Biochemist: What is the target, and where does the antibody Fv sit on it?

Structural biologist: It is a DUF4242 domain-containing protein from Actinomycetota, possibly just one domain. The site spans a helix, neighbouring strands and loops. Every structure is computed, and each effect reflects a model's assessment of the interface rather than a measurement.

Biochemist: Here is the target: MDLYVIFRRSGWGSQAELAAADARSNAEADKRNDTVRKIRSYLLEEPDGRLGTLCLYQATGPEALLEHAEAADLPCDEAVRISAIDIHRPDPELSAI

And the starting Fv: VH: QVQLVQSGAEVKKPGSSVKVSCKASGGSISNAAVSWVRQAPGQGLEWMGWIIAAFGYTNYAQKFQGRVIITADESSNTAYMELNSLKSEDTAVYYCAKSPDLRTGNYIRFNLFYLEIWGQGTMVTVSS VL: DIVLTQTPLSLPVSLGDQASISCRSSQSLLYSGGNNYLHWYLQKPGQSPKLLIYKASNRFSGVPDRFSGSGSGTDFTLKISRVEAEDLGVYFCSQSTLQKAVTFGAGTKLELK

This is the structural model for those sequences.
Amino acid sequence: MDLYVIFRRSGWGSQAELAAADARSNAEADKRNDTVRKIRSYLLEEPDGRLGTLCLYQATGPEALLEHAEAADLPCDEAVRISAIDIHRPDPELSAI
Amino acid sequence: QVQLVQSGAEVKKPGSSVKVSCKASGGSISNAAVSWVRQAPGQGLEWMGWIIAAFGYTNYAQKFQGRVIITADESSNTAYMELNSLKSEDTAVYYCAKSPDLRTGNYIRFNLFYLEIWGQGTMVTVSS
Amino acid sequence: DIVLTQTPLSLPVSLGDQASISCRSSQSLLYSGGNNYLHWYLQKPGQSPKLLIYKASNRFSGVPDRFSGSGSGTDFTLKISRVEAEDLGVYFCSQSTLQKAVTFGAGTKLELK
Repeated sequence: MDLYVIFRRSGWGSQAELAAADARSNAEADKRNDTVRKIRSYLLEEPDGRLGTLCLYQATGPEALLEHAEAADLPCDEAVRISAIDIHRPDPELSAI
Repeated sequence: QVQLVQSGAEVKKPGSSVKVSCKASGGSISNAAVSWVRQAPGQGLEWMGWIIAAFGYTNYAQKFQGRVIITADESSNTAYMELNSLKSEDTAVYYCAKSPDLRTGNYIRFNLFYLEIWGQGTMVTVSS
Repeated sequence: DIVLTQTPLSLPVSLGDQASISCRSSQSLLYSGGNNYLHWYLQKPGQSPKLLIYKASNRFSGVPDRFSGSGSGTDFTLKISRVEAEDLGVYFCSQSTLQKAVTFGAGTKLELK
């Protein structure tokens, strides 16, 4: 599998909407764990007052990302295949989504 | 400048199948969505499905699920639409249409699914 | 599927008139990144459709500046500031996203009075 970063900018108007989308995303990814795996998500508080996410996914290819997004009814602006990783420190402890 | 050239008009009997081709020149279809849209005489536009060849991804309108097969041959830069079990109500002009390229290097942009370039259309007449 | 309702279905004009065509969506087309996934196409008599406006307000290459698109969410408008003979035909709004089937409005026929 390759690693992808996925941008979903200003996709949700509330925490409740985002929580519902996260639940759909997790359920659909669990059905497809041989083609997509969710690694982590960062919640973004956008300048327009809406919520977005930056997500790291493992996927077998772009088709798996598309199938998951369609099945989970998720917004998806861009996906970028990650070519290298340089880990300096673990993430700080923040609230879970 | 990208152009899409479709195969010629066809006359078919009910119950048969048709396969329409859409060949691109001036640019590759591989990294774009290629849609098929039909228009019955005097009617509006009806989307049938799309393919993104480089991703091996197809999506079909529910109305055509099970009857339509959309494929692409990247080596010949050609997309195809096959419609099976033809009925007289399938008489229409069938268009292919291409989005902008969705992939550039490692970037995949999903906000580019508008139909930028259209083929000339292929008339398919289904009559006994 | 997302339903697009165009009004009017027929728009008789004189050359030089301003024309305005409405498209209403059954659900919001405002997606992440602030983009509205609503597009406008023109089909001239005997021709294929051609892209005019993409993502609500962006003119496609070669489209004259007398065409403008506006709106957000569920309500969208195409305006022609001064109708020319070459503008006659059927205008379709369309939505297209990765997650939903592509749909079209029923069309608005722009024709001479």

Numbering is sequential along each chain. HC and LC mark the antibody's heavy and light chains; unmarked residues are the target's. What about LC Gly33 to Ser, in CDR-L1?

Structural biologist: Predicted binding is essentially unchanged. Serine keeps the backbone hydrogen bond to Arg9 and adds a bond to Asp77, without evident benefit. The starting design remains the current lead.

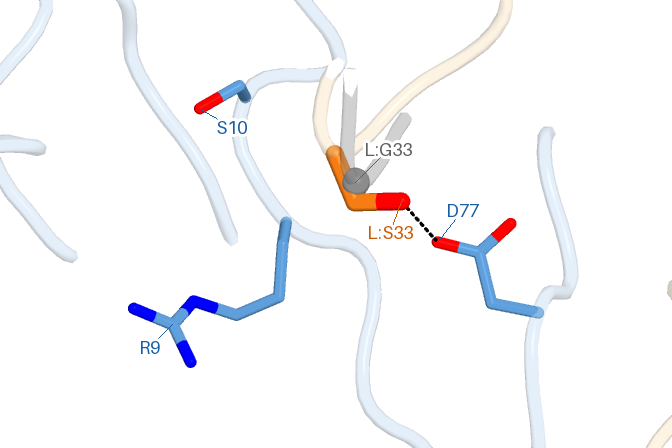
LC Gly33 to Ser near Arg9 and Asp77, with the old side chain gray, the new orange and target residues blue. Only one of the repeated predictions is pictured each time, with dashes for its possible hydrogen bonds; the text follows the consensus of the predictions, so the two can differ.

Biochemist: And HC Tyr57 to His, in CDR-H2, with LC Gly33 to Val?

Structural biologist: The model sees about the same chance of binding, so neither stays. Histidine preserves tyrosine's Leu66 contact and Glu70 hydrogen bond but leaves Glu63 and Glu67. Valine gives up the Arg9 bond and only grazes the target.

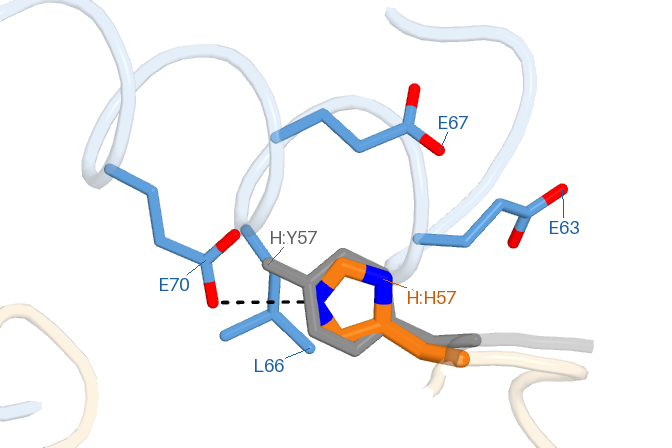
HC Tyr57 to His beside Glu63, Leu66, Glu67 and Glu70.

Biochemist: What does HC Tyr57 to Lys do?

Structural biologist: It is predicted to improve binding and becomes the current lead. Lysine still lies against Leu66, trading tyrosine's Glu70 hydrogen bond for a salt bridge to Glu67. A full positive charge probably suits this acidic helix face better than tyrosine or mostly neutral histidine.

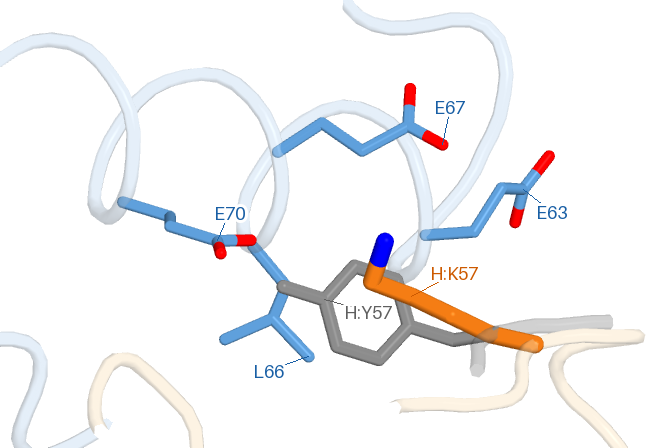
HC Tyr57 to Lys beside Leu66, Glu67 and Glu70.

Biochemist: How about LC Leu98 to Tyr, in CDR-L3?

Structural biologist: That candidate is less likely to bind, by the model. Both side chains touch Leu66, but contacts shift elsewhere: HC Lys57 leaves Leu66 and HC Ile108 leaves Ala79, while HC Phe110 gains some. The larger ring may unsettle its neighbours.

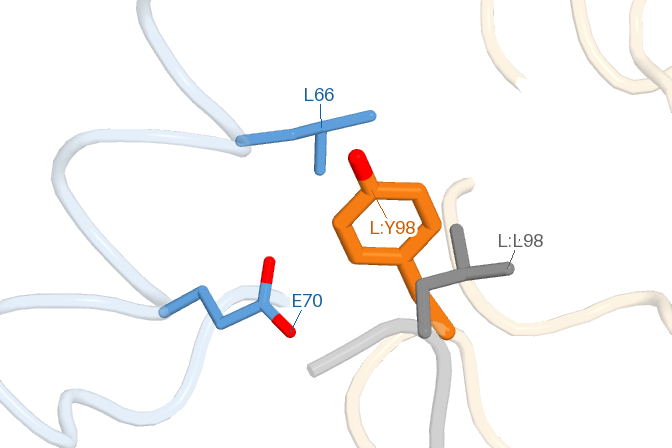
LC Leu98 to Tyr near Leu66 and Glu70.

Biochemist: And HC Phe55 to Trp, in CDR-H2?

Structural biologist: Predicted binding improves, so this swap joins the current lead. Phenylalanine rests against Pro62, whereas tryptophan also reaches Glu63. Its broader ring plausibly covers more of the helix, and HC Phe110 now meets Pro62 too.

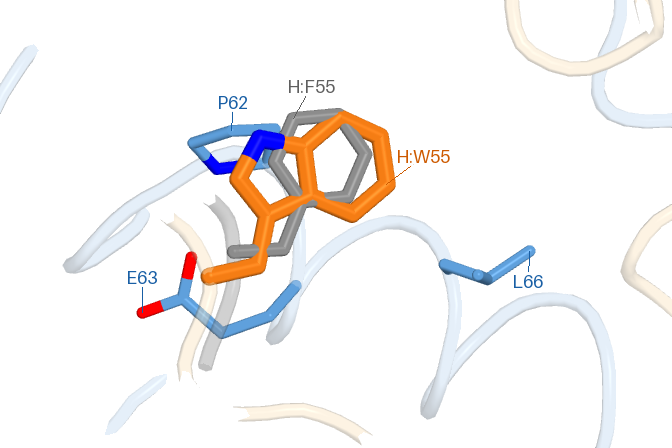
HC Phe55 to Trp near Pro62, Glu63 and Leu66.

Biochemist: Suppose HC Trp55 to His comes with HC Ile108 to Thr, in CDR-H3?

Structural biologist: The pair is predicted to impair binding greatly. Histidine retains Glu63 but loses Pro62. Threonine keeps isoleucine's Pro62 contact and backbone bond to Ala79 but loses Tyr4. Both shed nonpolar surface, and either could be responsible.

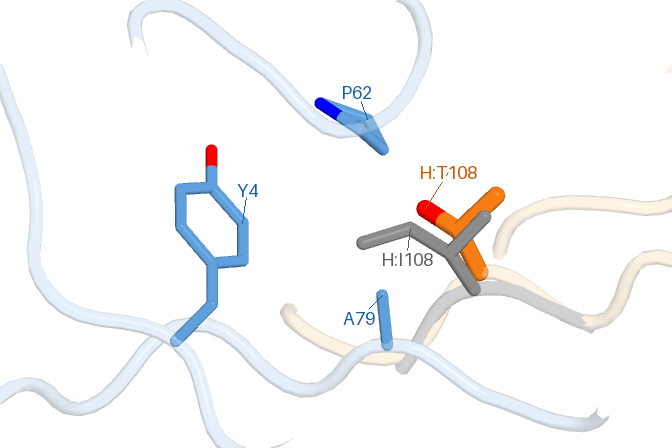
HC Ile108 to Thr among Tyr4, Pro62 and Ala79.

Biochemist: What about HC Phe110 to Thr?

Structural biologist: Binding becomes far less likely, by the model, which cannot place the antibody reliably. Phenylalanine bridges Pro62 and Leu66 on the helix and the stretch from Cys76 to Ala79. Threonine is presumably too small to fill that space.

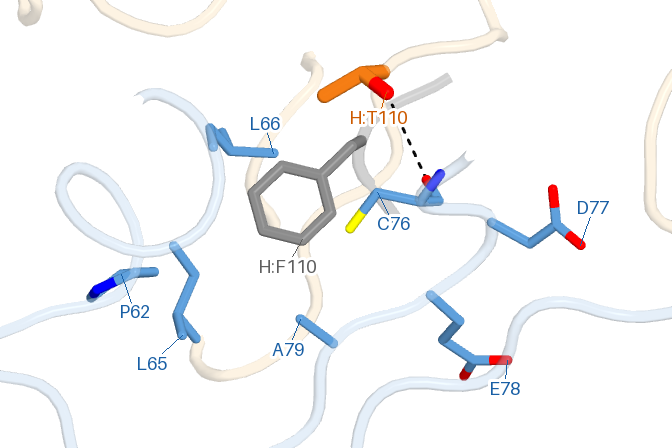
HC Phe110 to Thr amid Pro62, Leu66 and Cys76 through Ala79.

Biochemist: And HC Ile108 to Asn?

Structural biologist: Predicted binding falls sharply, and no dependable arrangement emerges. Isoleucine nestles against Tyr4 and Pro62, where a polar amide would probably shed water without finding good hydrogen-bond partners.

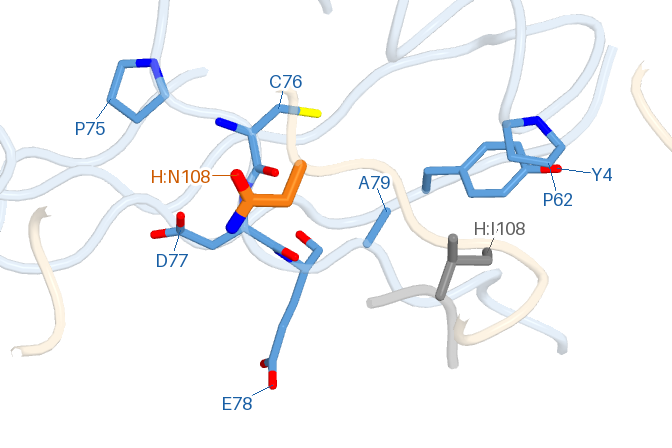
HC Ile108 to Asn, overlaid on the earlier design's pose, near Tyr4, Pro62 and Ala79.

Biochemist: How does HC Asn106 to Arg fare?

Structural biologist: It is predicted to impair binding. The backbone bond to Arg81 survives and a Ser83 contact appears, but asparagine's additional hydrogen bond to Arg81 goes. Two positive charges now sit close together and may repel.

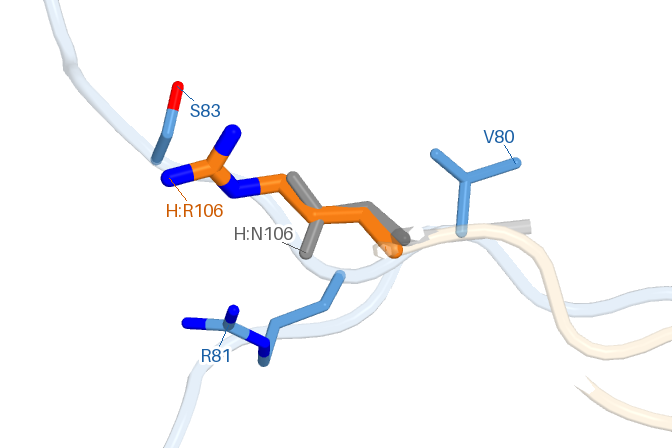
HC Asn106 to Arg near Val80, Arg81 and Ser83.

Biochemist: What about HC Asn106 to Trp with LC Gly33 to Gln?

Structural biologist: This candidate is much less likely to bind, by the model. Tryptophan still touches Arg81 and pairs with its backbone, but lacks the additional bond. Glutamine keeps the Arg9 backbone bond and leans against that residue. These modest changes hardly explain so large a drop.

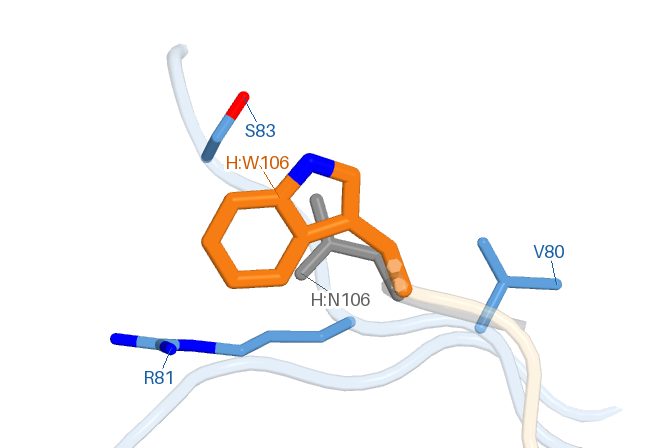
HC Asn106 to Trp near Val80, Arg81 and Ser83.

Biochemist: And HC Arg109 to Ser with HC Phe110 to Thr?

Structural biologist: The model predicts severely impaired binding and finds no trustworthy placement. The arginine lying along Glu78 is gone, as is the bridging ring. Threonine alone gives a similar result, so we learn little about serine.

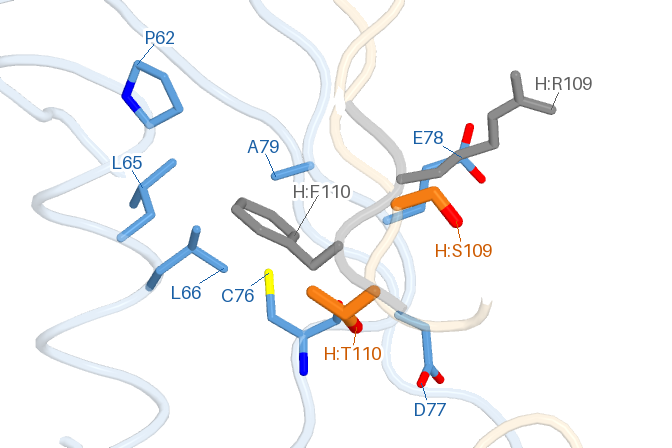
HC Arg109 to Ser and HC Phe110 to Thr near Leu66, Asp77 and Glu78.

Biochemist: What happens with HC Ile108 to Val and HC Asn111 to Asp?

Structural biologist: Together they are predicted to impair binding. The shorter valine keeps Pro62 but misses Tyr4. Asparagine hydrogen-bonds to Asp77 and the Cys76 backbone; aspartate loses the latter and brings negative charge beside Asp77, though their backbones pair. HC Lys57 also loses a salt bridge that it makes with Glu70 in the current lead. Neither swap can be singled out.

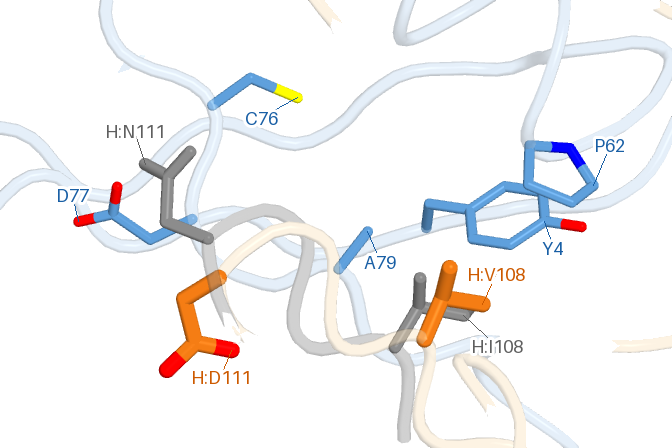
HC Ile108 to Val and HC Asn111 to Asp near Tyr4, Pro62, Cys76 and Asp77.

Biochemist: And HC Phe110 to Leu?

Structural biologist: Predicted binding suffers badly. Leucine keeps the Asp77 backbone bond, but its side chain meets only Leu65 and Cys76, abandoning Pro62, Leu66 and the strand. Being hydrophobic seems insufficient without the ring's breadth.

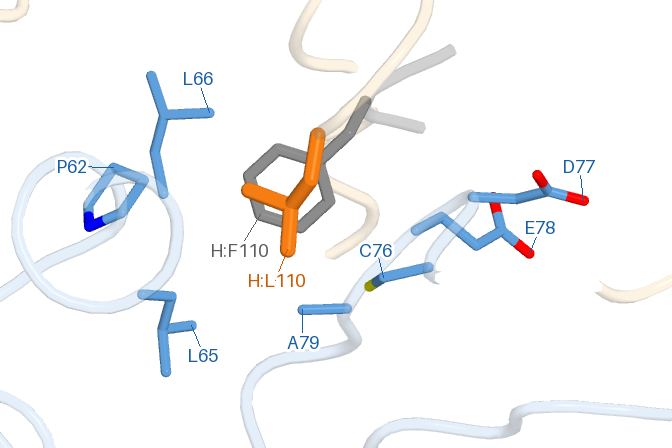
HC Phe110 to Leu amid Pro62, Leu65, Leu66 and Cys76.

Biochemist: How about HC Asn106 to Lys with HC Arg109 to Gln?

Structural biologist: By the model, the pair is less likely to bind. Lysine trades the additional Arg81 hydrogen bond for one to Ser83, while glutamine merely brushes Glu78, where arginine lay snugly. Adding positive charge near Arg81 and removing it near Glu78 could each hurt.

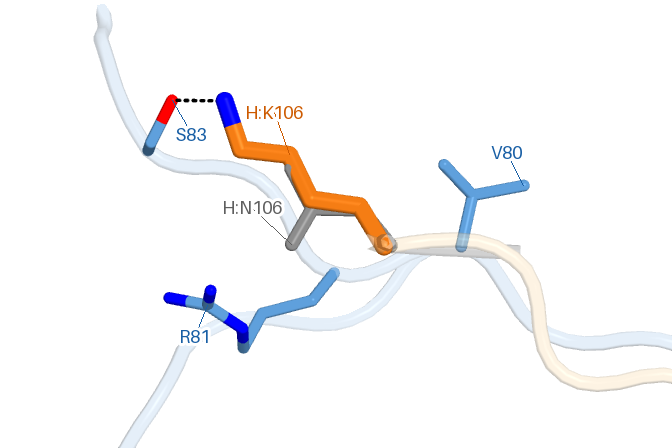
HC Asn106 to Lys near Val80, Arg81 and Ser83.

Biochemist: What about HC Phe110 to Ile?

Structural biologist: A large loss of binding is predicted, with the antibody's position left uncertain. A compact, branched side chain probably cannot reproduce the flat ring's reach from Leu66 across to Glu78.

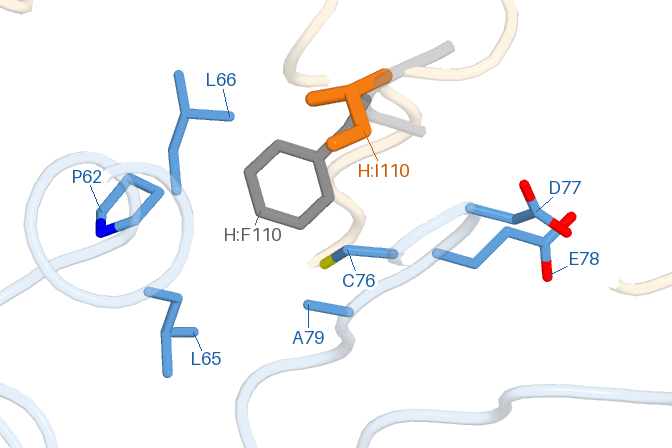
HC Phe110 to Ile amid Pro62, Leu66 and Cys76 through Ala79.

Biochemist: And HC Trp50 to Tyr, in CDR-H2, with HC Phe110 to Tyr?

Structural biologist: This candidate is more likely to bind, by the model, and becomes the current lead. HC Tyr110 keeps the ring's contacts except Ala79 and adds a hydrogen bond to the Pro62 backbone. HC Tyr50 skims Leu66 and Glu70, where tryptophan had no consistent contact. The new bond is a plausible explanation, but neither swap appears alone.

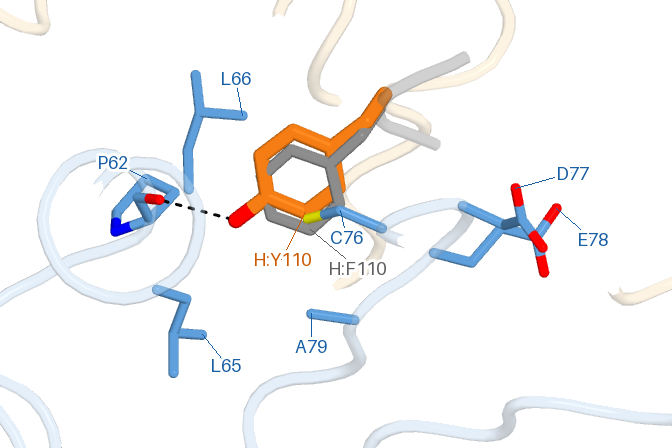
HC Phe110 to Tyr amid Pro62, Leu66, Asp77 and Ala79.

Biochemist: What does HC Tyr110 to Ile do?

Structural biologist: It is predicted to impair binding markedly. Isoleucine holds Leu66, Cys76 and the Asp77 backbone bond, but loses Glu78 and both interactions with Pro62. Again, the aromatic shape appears important.

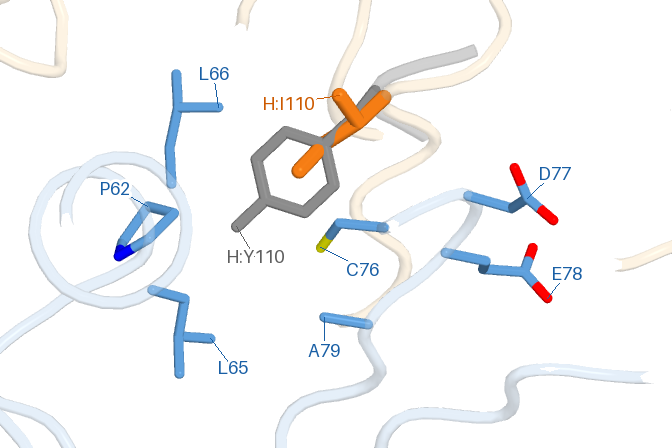
HC Tyr110 to Ile amid Pro62, Leu66, Cys76 and Glu78.

Biochemist: Which design comes out best?

Structural biologist: The one carrying HC Tyr50, HC Trp55, HC Lys57 and HC Tyr110, with the light chain unchanged. Its interface is confidently modelled, and it is predicted to bind far better than the starting design.

Its sequence is: VH: QVQLVQSGAEVKKPGSSVKVSCKASGGSISNAAVSWVRQAPGQGLEWMGYIIAAWGKTNYAQKFQGRVIITADESSNTAYMELNSLKSEDTAVYYCAKSPDLRTGNYIRYNLFYLEIWGQGTMVTVSS VL: DIVLTQTPLSLPVSLGDQASISCRSSQSLLYSGGNNYLHWYLQKPGQSPKLLIYKASNRFSGVPDRFSGSGSGTDFTLKISRVEAEDLGVYFCSQSTLQKAVTFGAGTKLELK

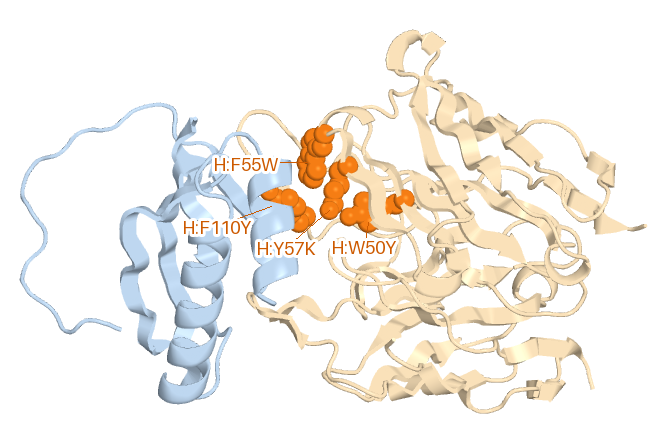
The whole final complex, target pale blue and binder pale orange, with side chains that differ from the start as orange spheres.

Biochemist: So what does this target want from a binder?

Structural biologist: The predictions favor a CDR-H3 that pairs its backbone with Asp77, Ala79 and Arg81. It needs an aromatic ring at HC 110 between helix and strand, with tyrosine able to bond to Pro62, and a nonpolar isoleucine at HC 108 reaching Tyr4. Along the helix, they favor broad tryptophan at HC 55 and positive lysine at HC 57, facing Glu67 and Glu70. Asparagine at HC 106 is preferred, and arginine at HC 109 suits Glu78, though it only changes in paired swaps.

They argue against small or aliphatic residues at HC 110, polar ones at HC 108, positive charge at HC 106 beside Arg81, and a bulky tyrosine at LC 98.